Mutating a nanobody against a DUF1844 protein

The target is a bacterial DUF1844 domain-containing protein, possibly a single domain of it: MAGCHKGDCGLSFGGAFMEEEQEDNPNYQFMSLVYSLSQTAMMQLGKITNPLTGKMERNIVQAKATIDMMEMLKEKTKGNLTRTEEKMILTNLSNLYLNYSDEVNKEPAQPDKPGSEKQEEKK

The starting nanobody, numbered sequentially along its chain, is: QVKLEESGGGSVQTGGSLRLTCAASGRTSSLQVVGWFRQAPGKEREFVSGILLLSGITGYADSVKGRFTISRDNAKNTVDLQMNSLKPEDTAIYYCAAVGYLPPRVTPETMNYWGQGTQVTVSS

The predicted pose of the binder on its target:
């Protein structure tokens, strides 16, 4: 840095050209929220275990609700995200939709045993 | 840096209740998991209960499920463990622990921060 002159530093303009990446200061709380919602959805899809118990539990209805929450977050923050933040939420949503589609296709007709009603019966 | 401090330990008789509190201070916004672990004399430290801080998902060891309840208070930056129907087997030093990422499995080895522990003694 010291004494660097144009043309003599070689990569100095490359550095200036990267200014946008230096100003791309992602909000750590936002990044953490997106990550946690993504992991929550993956747990609800049965793709990863609950790290507290080591058990897998699948609830496609809740998984969809969590994914919808991330979609709402994307929409409410549109135009107000850094490049890194936007890339992260879009990438995670894309991955979640792929995994959601995969899980829905495993049970296309049946057992909509969503835990919505029938299971609270006598069994 | 995060500091954890347990309180609420003590002695009770079988069937009694205690409420442990873990107070976190320092750079706590980076935390993702808080867990309670315990260690009885001559035994290894074992998982008791935990909470995933963003989602609020909780988990319990089978030996305490139905008797212990974990909860959090974001305003006070604390996590509590309500322990009901205590048994002599629950006698141990109880530790609060936390980590700033979401491990695939919560174990003593995955936790980065530990409190000093609080003694819980349950007599017959």
């Amino acid at each position: 840095m010291a004494g660097c002159h144009k043309g003599d530093c070689g990569l100095s303009f490359g550095g200036a050209f990267m200014e946008e990446e230096q100003e791309d200061n992602p909000n750590y709380q936002f990044m953490s929220l997106v990550y946690s919602l993504s992991q929550t959805a993956m747990m609800q899809l049965g793709k990863i275990t609950n790290p507290l118990t080591g058990k897998m539990e699948r609830n496609i209805v809740q998984a969809k609700a969590t994914i919808d929450m991330m979609e709402m977050l994307k929409e409410k923050t549109k135009g107000n995200l850094t490049r890194t933040e936007e890339k992260m939420i879009l990438t995670n949503l894309s991955n979640l939709y792929l995994n959601y589609s995969d899980e829905v296709n495993k049970e296309p007709a049946q057992p909509d045993k969503p835990g919505s009603e029938k299971q609270e019966e006598k069994k | 840096q995060v500091k954890l401090e347990e309180s609420g330990g003590g002695s009770v008789q079988t069937g009694g209740s205690l409420r442990l509190t873990c107070a976190a201070s320092g750079r706590t916004s980076s935390l993702q998991v808080v867990g309670w672990f315990r260690q009885a004399p001559g035994k290894e430290r074992e998982f008791v209960s935990g909470i995933l801080l963003l989602s609020g998902i909780t988990g319990y060891a089978d030996s305490v499920k139905g008797r212990f309840t974990i909860s959090r208070d974001n305003a006070k930056n604390t996590v509590d463990l309500q322990m009901n129907s205590l048994k002599p087997e629950d006698t141990a030093i109880y530790y609060c622990a936390a980590v700033g990422y979401l491990p695939p499995r919560v174990t003593p080895e995955t936790m980065n921060y530990w409190g000093q522990g609080t003694q819980v003694t349950v007599s017959s």

All structures and binding effects described here are computed predictions; none was measured in a laboratory.

Q: How does I57V, in the nanobody's CDR2, look for binding?

A: Unremarkable, with predicted binding unchanged. I57 only grazes target T40, M43, N50 and L52. The shorter valine no longer reaches M43, and the nanobody's own L52 stops packing on target P51, but neither loss seems to matter. The starting design remains the parent sequence, the best so far, on which each mutant is built and against which it is judged.

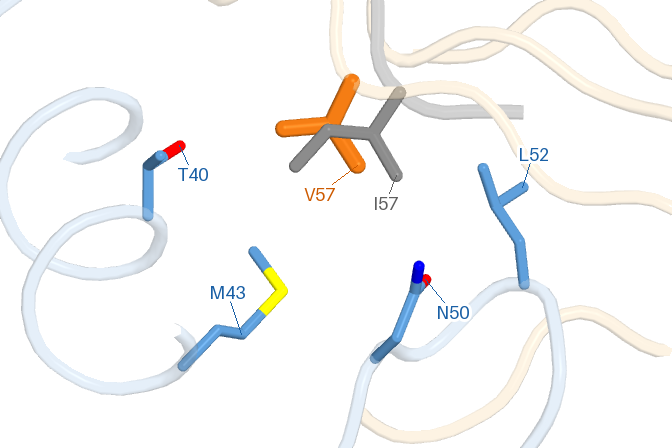
I57V beside target T40, M43, N50 and L52, with the old side chain gray, the new one orange and target residues blue. The close-ups each come from a single predicted structure, whose polar contacts are dashed; the discussion ignores those that don't recur across predictions.

Q: What is your best estimate of whether V106I, in CDR3, strengthens, weakens or preserves binding?

A: Preserves it, by this estimate. V106 forms a backbone-to-backbone hydrogen bond with P51 in a target loop and packs against target P51 and L52. Isoleucine, which likewise branches at the beta carbon, keeps all of this. Its extra carbon brings no evident benefit, so valine stays.

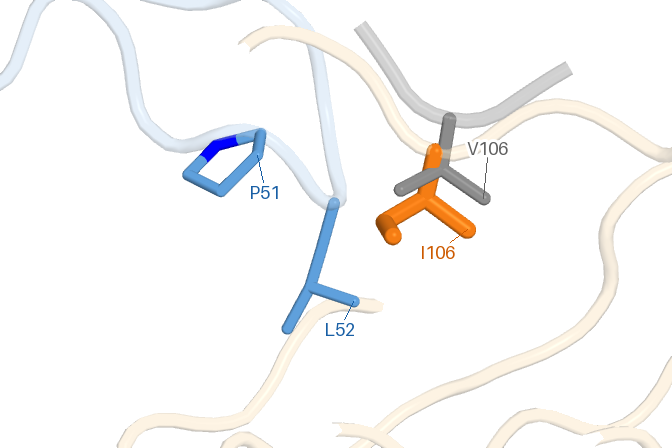
V106I with target P51 and L52.

Q: Is binding better after V106S, or not?

A: Not. It is predicted to be worse. Serine keeps the backbone hydrogen bond and the contact with target L52 but stops packing on P51, and the neighboring nanobody R105 loses its hydrogen bond to the P51 backbone. A small polar side chain is probably a poor partner for the nonpolar proline ring.

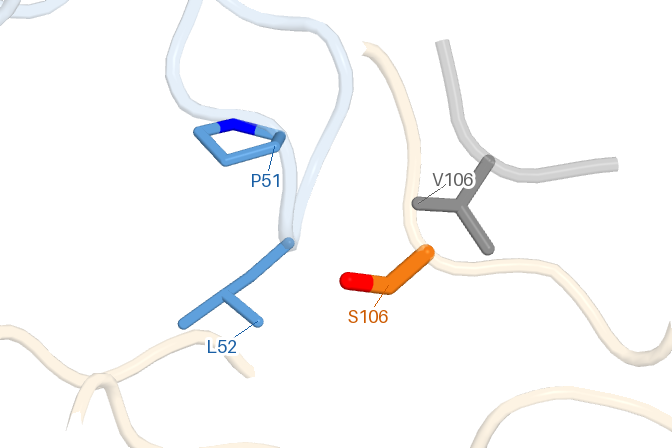
V106S with target P51 and L52.

Q: What consequence would you predict for target engagement from G59Y+V106S?

A: Probably much weaker engagement. G59, in CDR2, lies just within reach of target L52 and T53, and the mutant yields no reliable bound structure whose contacts could be read. V106S alone was less damaging, which suggests that a tyrosine ring in place of glycine adds trouble of its own.

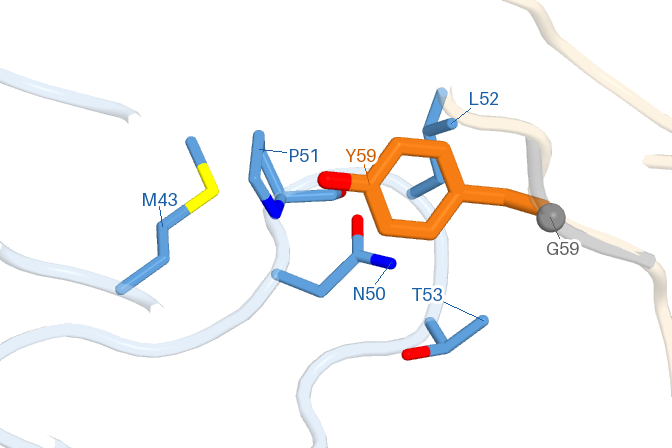
G59Y laid onto the parent's pose, near target M43 and the loop from N50 to T53.

Q: Can you tell me whether binding gets worse or better with L54H, in CDR2?

A: Most likely neither, according to the prediction. L54 rests against S32, L33 and S36 on a target helix. Histidine gives up S32, still packs on L33 and S36, and adds a hydrogen bond to S36. The polar gain may offset the lost packing, and leucine is kept.

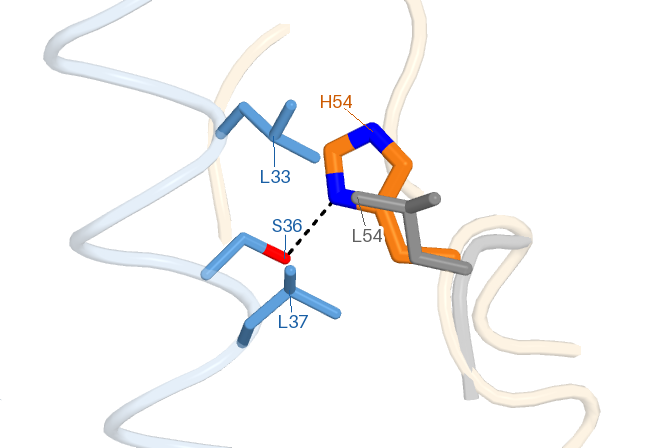
L54H near target L33, S36 and L37, with the old binder laid onto the new pose.

Q: Consider R105L, in CDR3. Does it raise, lower or preserve binding?

A: Preserves it, in the model. R105 hydrogen-bonds to the backbone of target P51, L52 and T53 and packs on T53 and G54, whereas leucine merely brushes P51, T53 and G54. The contacts do not explain why this costs so little, though exposed hydrogen bonds often contribute little because water competes for them. Arginine stays.

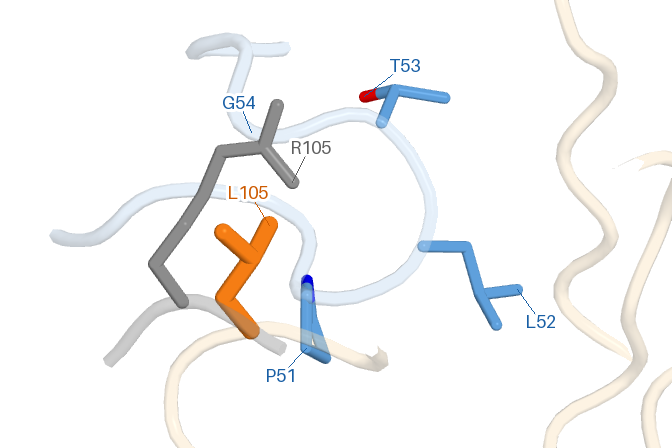
R105L beside target P51, L52, T53 and G54.

Q: How does G50F+V106W look for binding?

A: Very poor; predicted binding deteriorates sharply, and no dependable pose emerges. In the parent, CDR2 residue G50 lightly touches target L52, while V106 packs on that same leucine and on P51. Large aromatic rings could crowd this loop from either position, but neither mutation is tested alone, so the blame cannot be assigned.

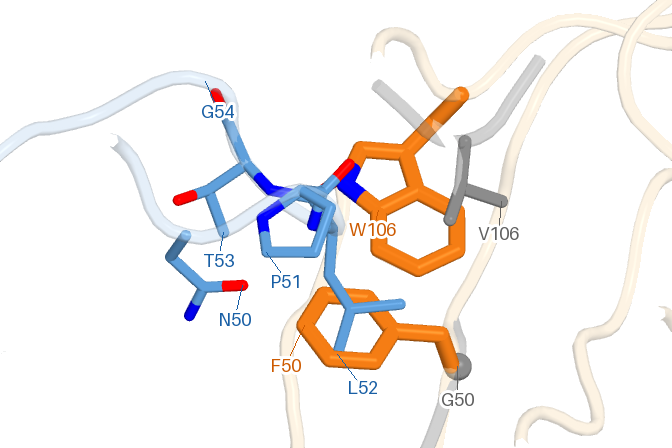
G50F+V106W laid onto the parent's pose, by target residues N50 to G54.

Q: By your best estimate, does the CDR2 mutation L52F strengthen, weaken or preserve binding?

A: Preserves it, by this estimate. Nanobody L52 packs on target M43, P51 and L52, and phenylalanine meets the same partners. This nonpolar patch apparently accepts either hydrophobic side chain without rewarding the larger one. The parent sequence is unchanged.

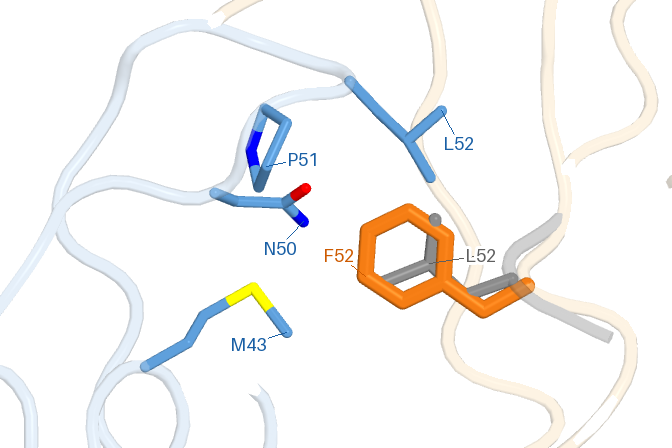
L52F near target M43, N50, P51 and L52, with the old binder laid onto the new pose.

Q: Is binding better after G59F, or not?

A: Not. It is predicted to be far worse, with no trustworthy pose. This time position 59 changes alone. Glycine, which has no side chain, already skims target L52 and T53, so there may be no room for a ring. That would also fit the earlier result with tyrosine.

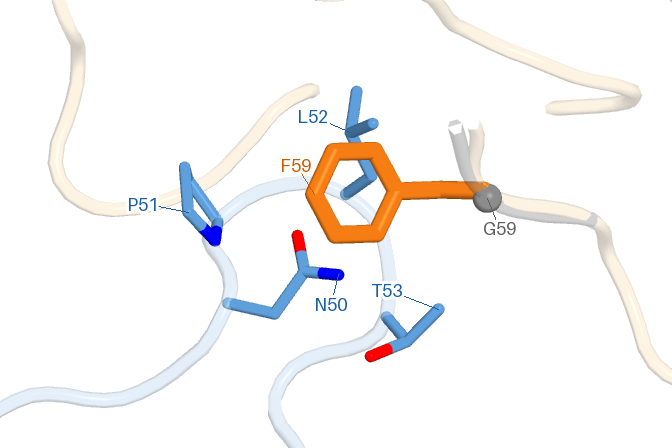
G59F laid onto the parent's pose, near target N50, P51, L52 and T53.

Q: What would you predict for target engagement after S55V+G100T?

A: Probably stronger engagement. In CDR2, S55 scarcely reaches T40 on the target helix, while valine packs against it, plausibly because its methyl groups suit the methyl of threonine. In CDR3, G100 has no consistent target contact, while threonine lightly touches target S32. Either mutation or both could be responsible. The pair is carried forward as the new parent sequence.

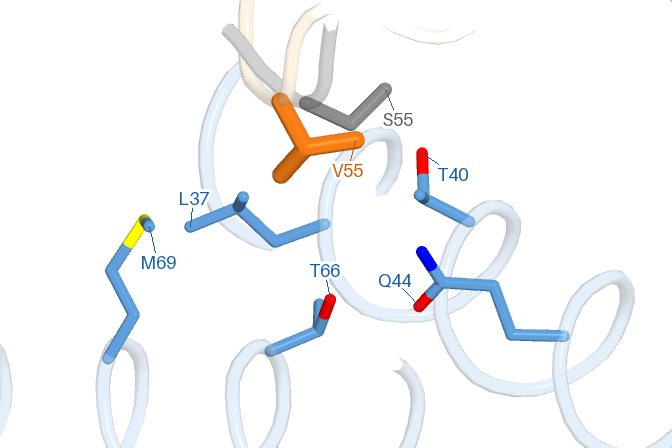
S55V near target L37, T40, Q44, T66 and M69, with the old binder laid onto the new pose.

Q: Can you tell me, please, whether binding gets worse or better with L102V, in CDR3?

A: Much worse, the prediction says. L102 packs on both S36 in the target helix and P51 in the target loop. Valine, a carbon shorter, keeps only P51. The position seems to need enough reach to span helix and loop, which hydrophobicity alone does not supply.

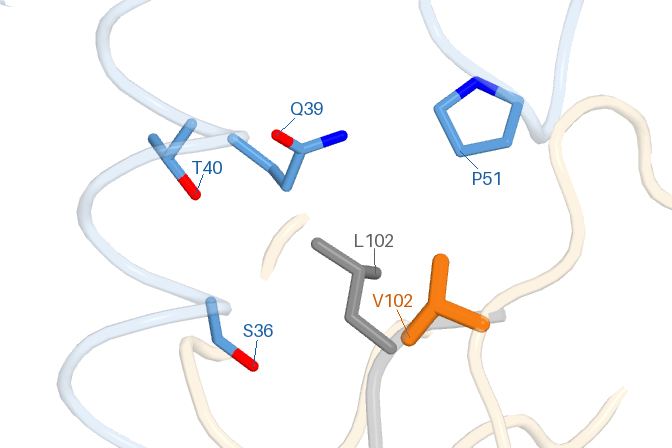
L102V with target S36, Q39, T40 and P51.

Q: Consider P103F+R105W, both in CDR3. Does the pair raise, lower or preserve binding?

A: Lowers it greatly, in the model, leaving no credible bound structure. In the parent, P103 grazes target P51, and R105 bonds to the backbone of the target loop. Since leucine was tolerated at 105, losing arginine is unlikely to be the whole story. Added bulk, or the loss of a proline that may shape CDR3, could be the cause, but the effects are not separated.

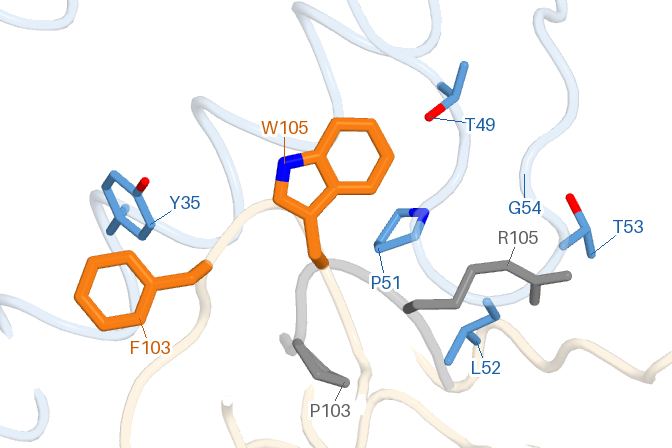
P103F+R105W near target Y35 and residues T49 to G54.

Q: How does V106L look for binding?

A: Poor; predicted binding deteriorates. Like serine, leucine keeps the backbone hydrogen bond to target P51 and the packing on target L52, yet loses the packing on P51. Valine and isoleucine both keep it, so a nonpolar side chain branched close to the backbone seems the best fit against this proline.

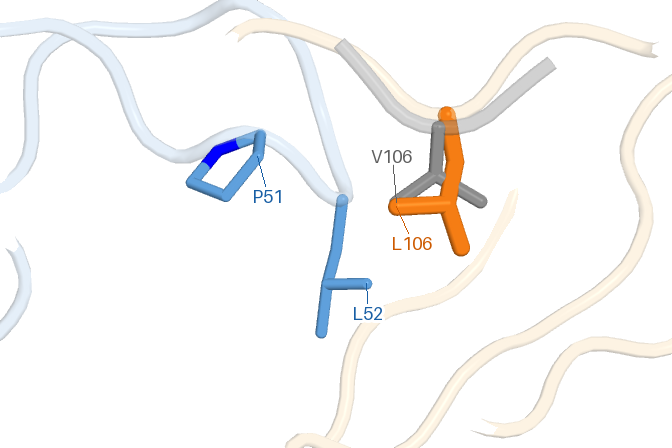
V106L with target P51 and L52.

Q: Could you estimate whether I57T strengthens, weakens or preserves binding?

A: Strengthens, by this estimate. In the current parent, I57 packs on target M43 and Q44, and threonine keeps only M43, so the contacts do not account for the gain. The similarly sized valine made no difference in the earlier parent, hinting that the hydroxyl may suit these partly polar surroundings. I57T joins the parent sequence.

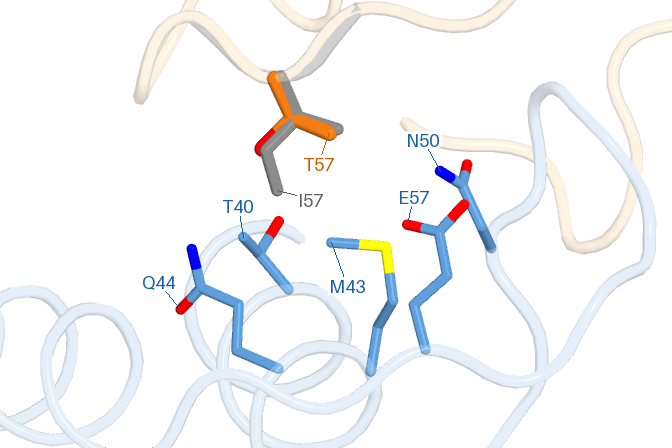
I57T with target T40, M43, Q44, N50 and E57.

Q: Is binding better after G59D, or not?

A: Not. It is predicted to be far worse. Aspartate packs on target L52 and T53, which glycine only skimmed. Nanobody S29 also gains a hydrogen bond to target Q29, and L102 gains packing on target Q39. However, T57 loses target M43, L102 loses target S36, and framework D62 loses its salt bridge with target K55. As the aromatic mutants suggested, a side chain here seems not to fit, and this one may shift the whole nanobody.

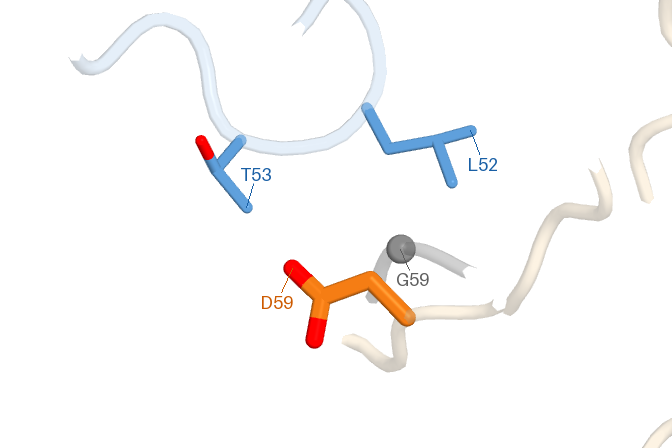
G59D with target L52 and T53.

Q: What consequence would you predict for target engagement from Q32F, in CDR1?

A: Probably stronger engagement. Nanobody Q32 hydrogen-bonds to target S32 and S36, whereas phenylalanine packs on L33, S36 and L37. Covering these helix leucines with a ring is plausibly worth more than the polar bonds. Nearby contacts rearrange too: nanobody S30, L54 and L102 gain packing on target Q29, M69 and Q39 respectively, while nanobody L52 leaves target M43 and L54 leaves target L33. Q32F is carried forward.

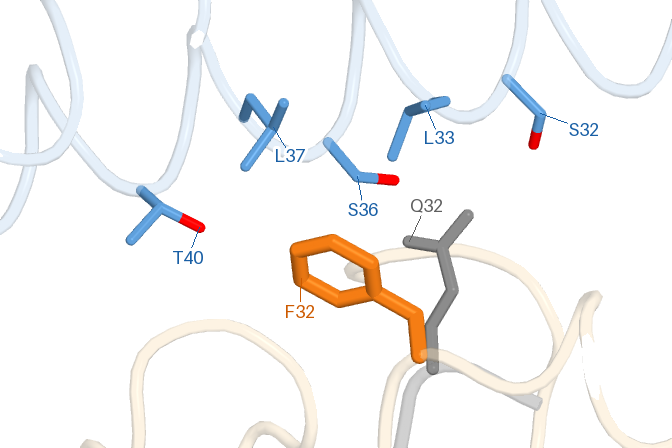
Q32F with target S32, L33, S36, L37 and T40.

The best design overall carries Q32F+S55V+I57T+G100T. It has a confidently modelled interface and is predicted to bind far better than the starting nanobody.

Its sequence is: QVKLEESGGGSVQTGGSLRLTCAASGRTSSLFVVGWFRQAPGKEREFVSGILLLVGTTGYADSVKGRFTISRDNAKNTVDLQMNSLKPEDTAIYYCAAVTYLPPRVTPETMNYWGQGTQVTVSS

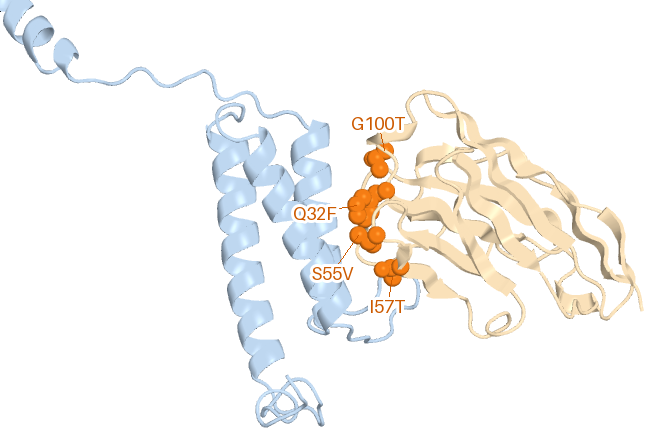
The final complex, with the target pale blue, the nanobody pale orange and the side chains that differ from the start as orange spheres.

Along the target's helices, the predictions favor mostly nonpolar coverage: an aromatic ring at nanobody position 32 against L33 and L37, with L54 against L37 and M69, and the smaller, polar T57 beside M43. V55 on target T40 and T100 near target S32 are favored as a pair. Position 102 appears to need leucine's reach to join target S36 and P51.

At the target loop around P51 and L52, the predictions favor a close fit: valine or isoleucine at nanobody position 106, leucine or phenylalanine at 52, and glycine at 59. Framework F47 packs on target L52 and D62 pairs with target K55, though neither is varied, while R105 appears replaceable by leucine. The changes to avoid are aromatic or acidic side chains at 59, shortening 102 to valine, serine or leucine at 106, and the bulky pairs G50F+V106W and P103F+R105W.